# Side-chain swaps in a minibinder against FlbD

Target, the flagellar protein FlbD from Chlamydiia: MIRLTKFTGEEFFLNPDTVKSIEDVGDTVLTLVTGERLLIQESPEKFRKMFIAYKKELYMSALVSPDVPNMMAVQAGHGESNGH

Starting binder: GPDLPRRIRRVVFEEDPDGERLAFVDVSDDASPEEMRALLPLLARAAAPRGVVEVFVGLDSGFSPFSPEIFPGYEELSPEELAAFIAEAERAQ

Backbone model:
Amino acid sequence: MIRLTKFTGEEFFLNPDTVKSIEDVGDTVLTLVTGERLLIQESPEKFRKMFIAYKKELYMSALVSPDVPNMMAVQAGHGESNGH
Amino acid sequence: GPDLPRRIRRVVFEEDPDGERLAFVDVSDDASPEEMRALLPLLARAAAPRGVVEVFVGLDSGFSPFSPEIFPGYEELSPEELAAFIAEAERAQ
């Protein structure tokens, strides 16, 4: 569940898995899988942040080590020797 | 064991709010927490060439909440791309 704010200022809880789409038409409009439409104060960007944070809480995670650029390997292959 | 990468059912890429690429990996719903924890380093190695900064593993619910109608950067691996991802995770074993 995530906490959102109706256009009237009233707070409510929503399961973001029930959201089909999001539009910005001056206000933020959520369309639910049921066809129901909700106007909220949160921006689409804020809603996406809250959605991702919600999903992260349901998963285990690990950081990924950055790739090393291949330029070092090319230079080592042309002019460098290790252990010769 | 040796069948861990074959539990992978689905891979979705999404950008976090800072623009960094995330991978969400759904596995068969009978996977144990220990199996998911053992998968994480394999998933990280398979995801690294794709520019992913963090991998997430969870059970396949049969419905993905990530969609292009909500997330403009949504990307899901096709069956062919998934098979290649699984093969990369198997090579990392």

Every structure and outcome here is a computed prediction, not a measurement.

## Round 1: Binder positions 56 and 65

Swapping F56->R and P65->V gives a large predicted loss. In the binder's third strand, F56 lies against target K56, Y59 and S61. Arginine keeps these neighbors and hydrogen-bonds to the K56 backbone, but brings positive charge close to that lysine. In the loop, V65 only grazes target D17, F51 and K55, where proline rested. Charge repulsion, looser packing or both may be responsible.

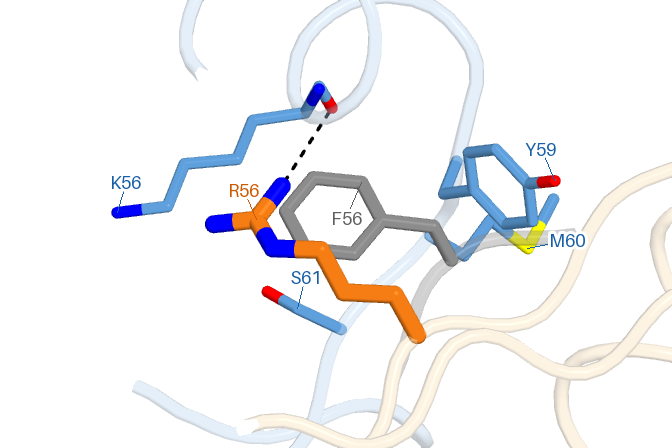
F56->R near target K56, Y59, M60 and S61, with the old side chain gray, the new one orange and target residues blue. Dashes in these pictures mark polar contacts in a single prediction; a bond that most other predictions lack is treated as absent in the text.

## Round 2: Binder position 56

With F56->V alone, predicted affinity is lower than for the starting design. Valine still reaches target Y59 but not K56 or S61, and binder F24 and D26 both lose hold of Y59. A short, branched side chain apparently cannot replace the ring's broad surface.

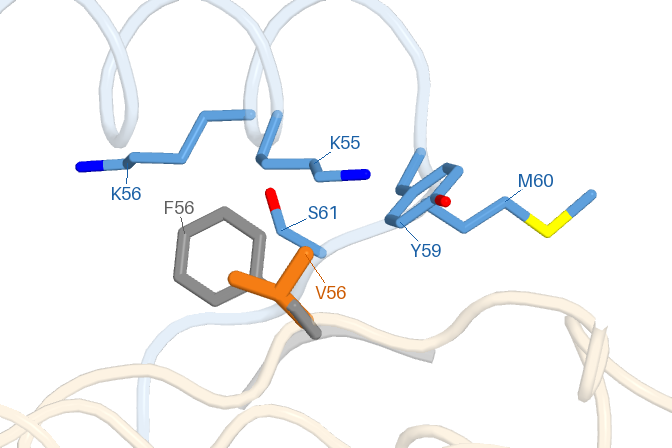
F56->V near target K56, Y59 and S61, with the old binder overlaid on the new pose.

## Round 3: Binder positions 63 and 69

The loop swaps F63->L and E69->D leave predicted affinity about level. Leucine meets target D17, which phenylalanine only brushed. Aspartate preserves the contact with target S21 and adds a backbone hydrogen bond to I22. These additions bring no net benefit, and the starting design stays.

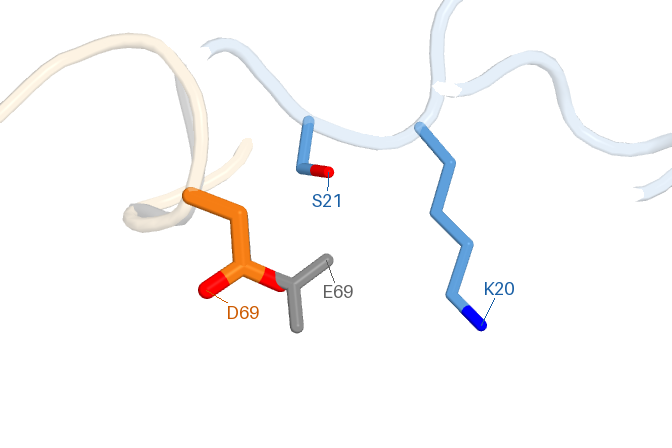
E69->D beside target K20 and S21.

## Round 4: Binder positions 17 and 56

Together, P17->D and F56->Y produce a predicted gain. Binder D17, in a loop, touches target K49 as proline did; its negative charge may suit that lysine, although no salt bridge appears. Tyrosine retains the ring's contacts with target K56, Y59 and S61, and binder F24 now reaches K56 too. Both swaps carry forward into the best design so far.

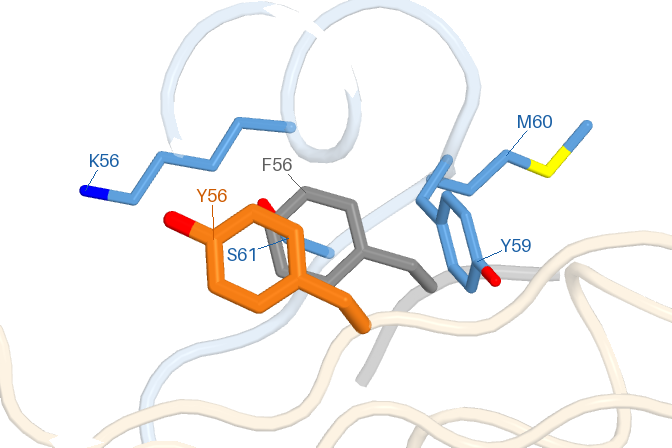
F56->Y near target K56, Y59, M60 and S61.

## Round 5: Binder positions 71 and 72

A binder with F71->E and P72->D is predicted to bind worse. In the loop, F71 covers target R48, F51 and I52, and P72 leans on R48. Glutamate forms a salt bridge with R48 but gives up the hydrophobic partners, while aspartate finds no lasting contact. The binder also settles differently on the target. The new ion pair seems insufficient to offset the combined changes.

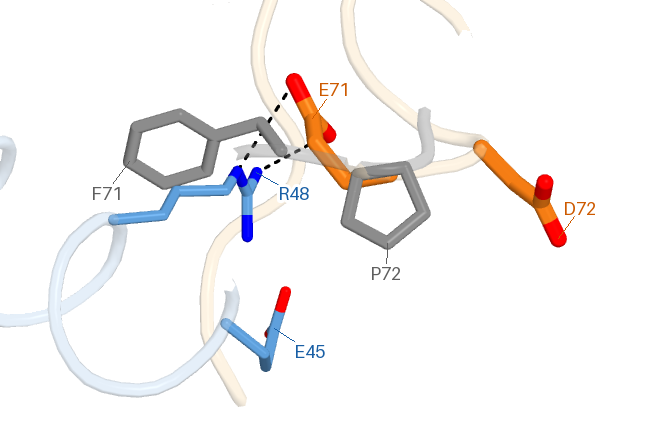
F71->E and P72->D near target E45 and R48, with the old binder overlaid on the new pose.

## Round 6: Binder position 56

Reverting Y56->F makes no appreciable difference in silico. Either ring contacts target K56, Y59 and S61, so the hydroxyl appears dispensable. This suggests that P17->D contributed to the gain in round 4. The best design so far keeps tyrosine.

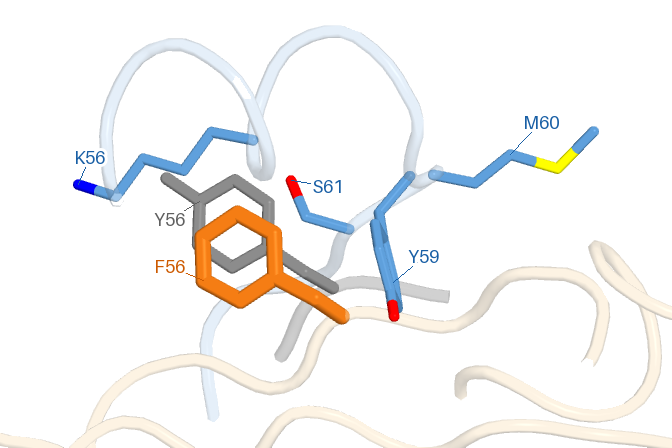
Y56->F near target K56, Y59, M60 and S61.

## Round 7: Binder positions 40 and 66

The pair L40->M and F66->M is expected to reduce affinity. In the first helix, methionine matches leucine's contacts with target M60, S61 and A62, though binder V55 loses its side-chain contact with A62. In the loop, F66 presses against target F51 and K55, whereas M66 merely skims F51 and I52. Losing the ring is a plausible cause, but is not tested alone.

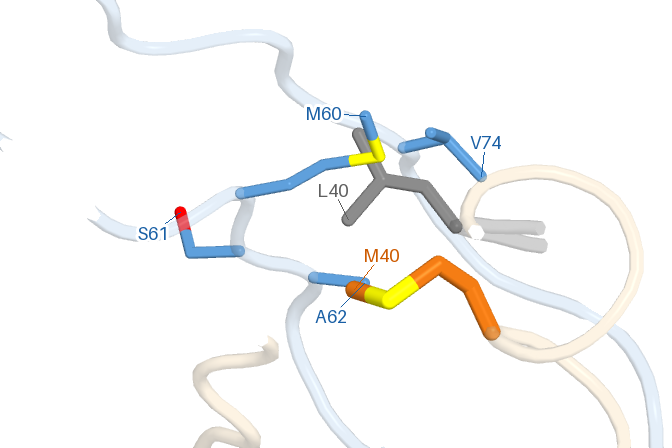
L40->M near target M60, S61 and A62.

## Round 8: Binder positions 69 and 71

Predicted affinity holds roughly steady with E69->D and F71->W. The binder repositions, D69 leaves target S21, and tryptophan keeps target R48 but not F51 or I52. Meanwhile, binder E14 forms a salt bridge with R48, and both E14 and F24 reach I52. These contacts may compensate, so F71's hydrophobic contacts are not indispensable in every pose. Neither swap is kept.

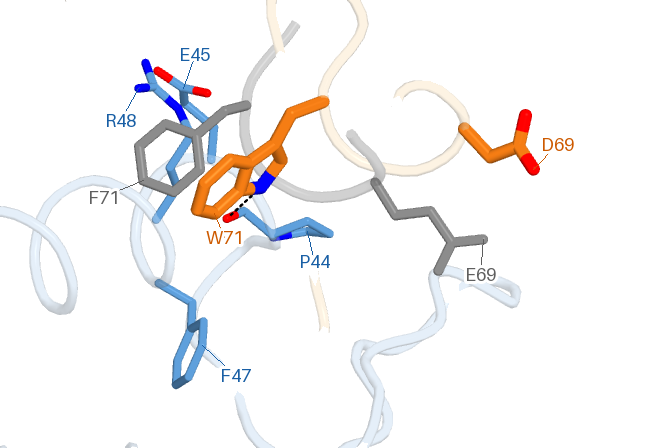
F71->W and E69->D near target P44, E45, F47 and R48, with the old binder overlaid on the new pose.

## Round 9: Binder positions 63 and 64

Combining F63->V and S64->K is expected to enhance affinity. In this loop, valine drops phenylalanine's contact with target D17, and lysine just brushes target K55, where serine had no stable partner. The contacts do not explain the gain, and neither swap can be credited alone. Both join the best design so far.

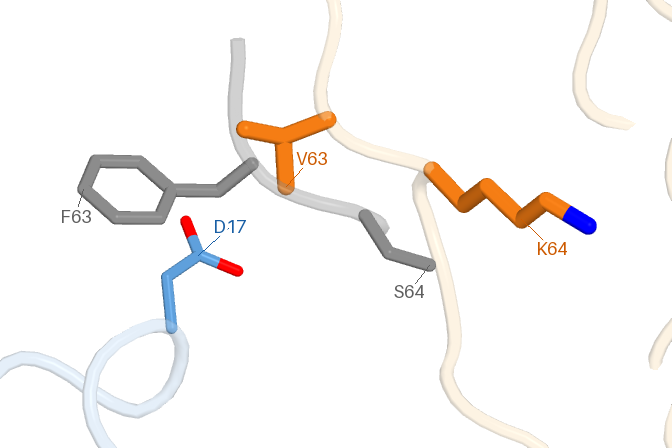
F63->V and S64->K near target D17.

## Round 10: Binder positions 33 and 55

The variant with P33->E and V55->L underperforms in silico. In the first helix, glutamate makes fuller contact with target M60 than proline did. In the third strand, leucine preserves the backbone hydrogen bond to target A62, but its side chain moves from A62 to V64, and binder E54 loses its hydrogen bond to target S61. Valine, which favors strands, may fit here better, though the helix swap could also matter.

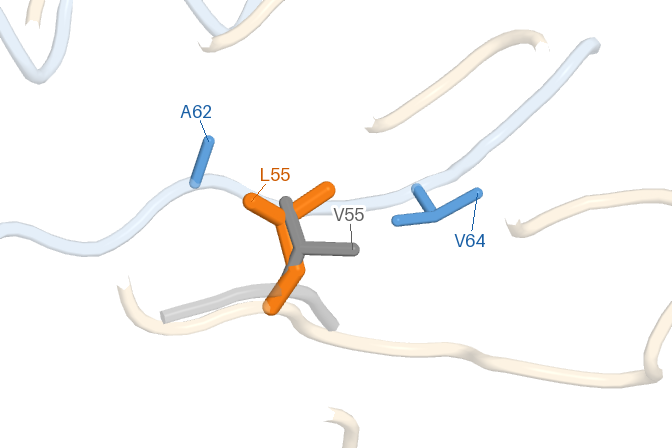
V55->L near target A62 and V64, with the old binder overlaid on the new pose.

## Round 11: Binder position 67

Predicted affinity is higher with S67->P. This loop serine hardly reaches target K20, whereas proline sits against target F51. Its nonpolar ring suits an aromatic neighbor, and its restricted backbone may steady the loop. Although binder P72 loses contact with target R48, the swap becomes part of the best design so far.

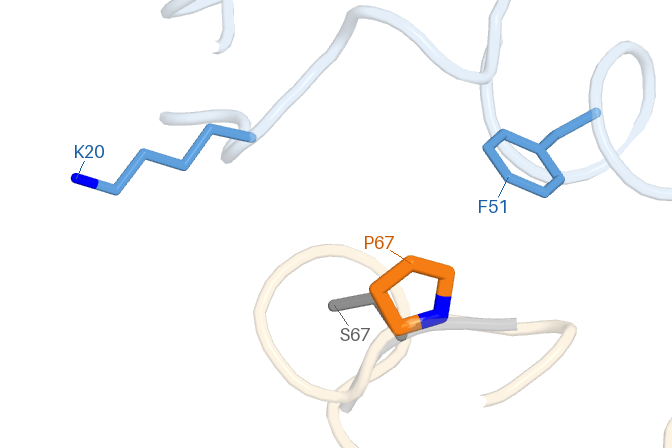
S67->P near target K20 and F51.

## Round 12: Binder positions 53 and 56

A large predicted loss follows V53->W and Y56->S. Tryptophan, just before the third strand, keeps the backbone hydrogen bond to target V64 and adds contact with L63. Serine still touches target Y59 and hydrogen-bonds to S61, while binder E54 loses its own bond to S61. The ring's cover over target K56 is gone. This agrees with the aromatic preference inferred in round 2, although tryptophan may share the blame.

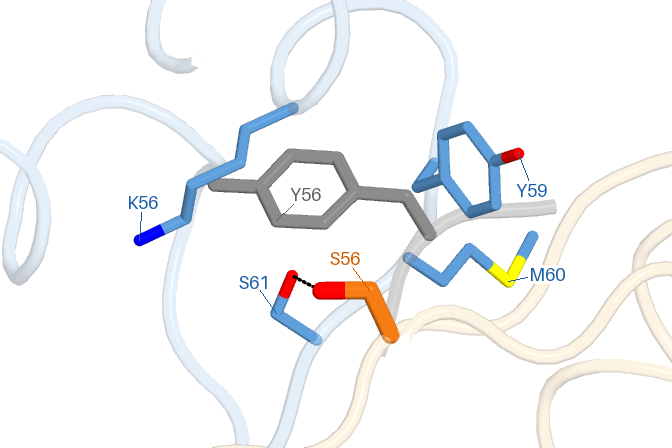
Y56->S near target K56, Y59, M60 and S61.

## Round 13: Binder positions 33 and 66

With P33->A and F66->P, the binder is predicted to bind much worse. Helix position 33 stays at the fringe of target M60. In the best design so far, F66 spans target F51, I52 and K55; proline abandons them and only grazes K20. The binder moves, and its E69 and I70 lose target S21 and V19, respectively. Proline probably both removes a useful surface and distorts the loop.

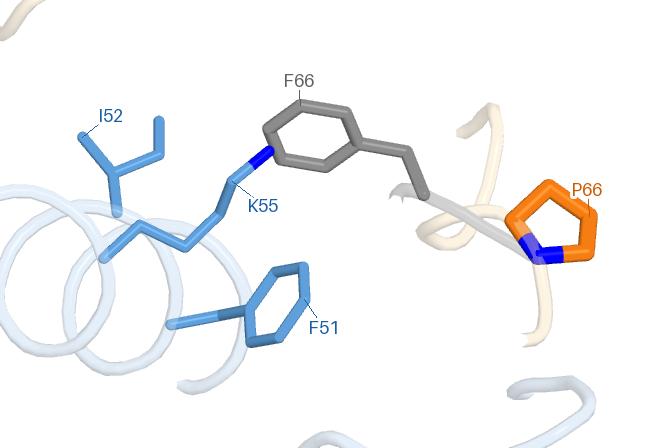
F66->P near target F51, I52 and K55.

## Round 14: Binder position 15

The single swap E15->P sharply lowers predicted affinity. Both residues make only glancing contact with target I52, so the interface contacts offer no explanation. Position 15 lies in the binder's first strand, where proline, lacking a backbone NH, may disrupt the sheet.

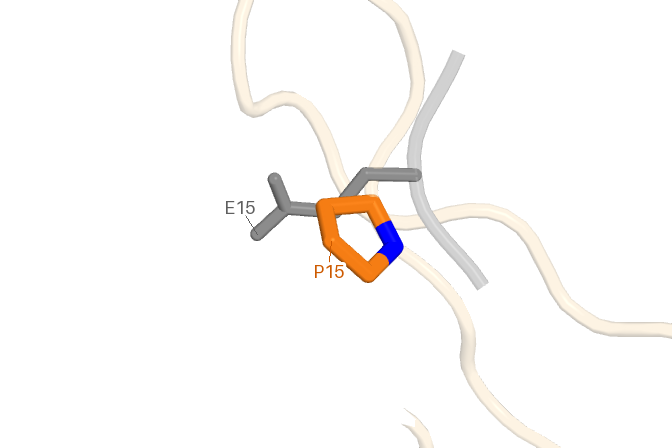
E15->P, with no target residue close enough to be drawn.

## Round 15: Binder positions 59 and 66

Pairing L59->P with F66->P brings a large predicted loss. Binder position 59 has no lasting target contact either way, but proline could strain the third strand. P66 retains target F51 while losing I52 and K55, and the loop again lets go of S21 and V19. The repetition points toward F66->P, without isolating it.

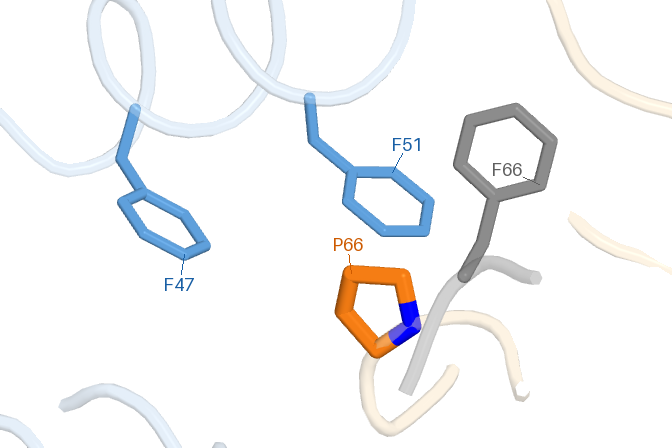
F66->P near target F47 and F51, with the old binder overlaid on the new pose.

## Round 16: Binder positions 26 and 32

The swaps D26->N and S32->T are expected to reduce affinity greatly. In the second strand, asparagine hydrogen-bonds to target Y59 just as aspartate does, and loop position 32 still has no stable target partner. Elsewhere, binder F24 loses target K55 and binder F66 loses F51. The unchanged local contacts cannot explain so large a drop; removing negative charge from a binder facing a lysine-rich helix is one possible cause.

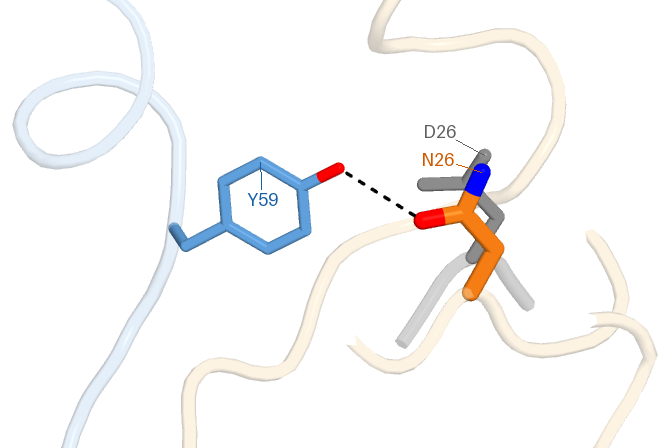
D26->N beside target Y59.

## Round 17: Binder positions 15 and 71

Predicted affinity is far lower with E15->M and F71->Q. M15 gains a backbone-mediated hydrogen bond with target R48, but the swap removes an acidic side chain. Glutamine scarcely reaches R48 and gives up F71's contacts with target F51 and I52, while binder F66 slips off I52 and K55. Unlike tryptophan, glutamine offers little nonpolar surface, which may matter, though the two effects cannot be separated.

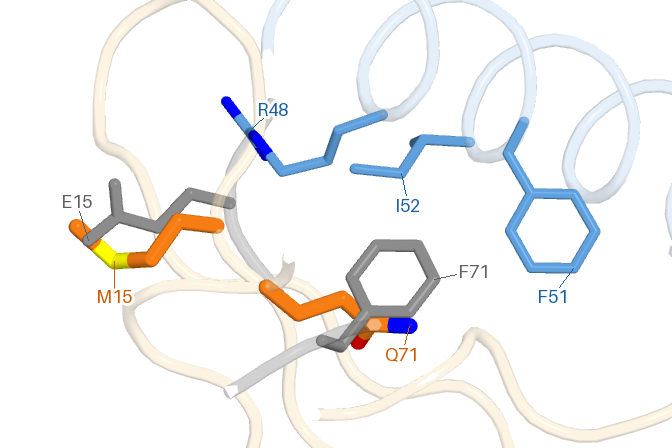
F71->Q and E15->M near target R48, F51 and I52.

## The resulting design

The best design overall comes from round 11 and carries P17->D, F56->Y, F63->V, S64->K and S67->P. It is predicted to bind far better than the start, with a confidently modelled interface.

Final binder: GPDLPRRIRRVVFEEDDDGERLAFVDVSDDASPEEMRALLPLLARAAAPRGVVEVYVGLDSGVKPFPPEIFPGYEELSPEELAAFIAEAERAQ

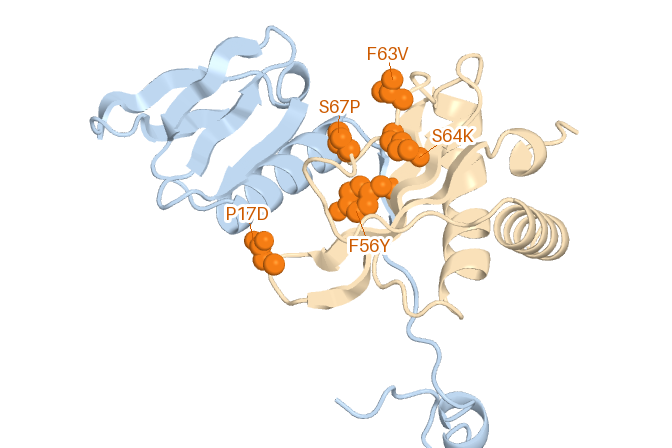
The final complex, with the target pale blue, the binder pale orange and side chains that differ from the start as orange spheres.

## What the predictions favor against FlbD

The models favor pairing with the target's M60 to V64 segment through backbone hydrogen bonds from binder V53, V55 and V57. Binder M36, R37, L40 and A44 cover this segment from the helix, and E54 hydrogen-bonds to target S61. Beside it, binder position 56 favors phenylalanine or tyrosine against target K56, Y59 and S61, supported by binder F24 and D26.

Around target F51 and I52, the predictions favor a nonpolar binder loop, with phenylalanine at 66, proline at 67, I70 and an aromatic residue at 71. Aspartate at binder position 17 and the V63 and K64 pair accompany gains, for less certain reasons.

The predictions argue most directly against valine at binder position 56 and proline at 15. Paired swaps also caution against serine or arginine at 56, methionine or proline at 66, glutamate or glutamine at 71, and removing the charge at 26. An added hydrogen bond or salt bridge is no assurance of a predicted gain when aromatic packing is lost.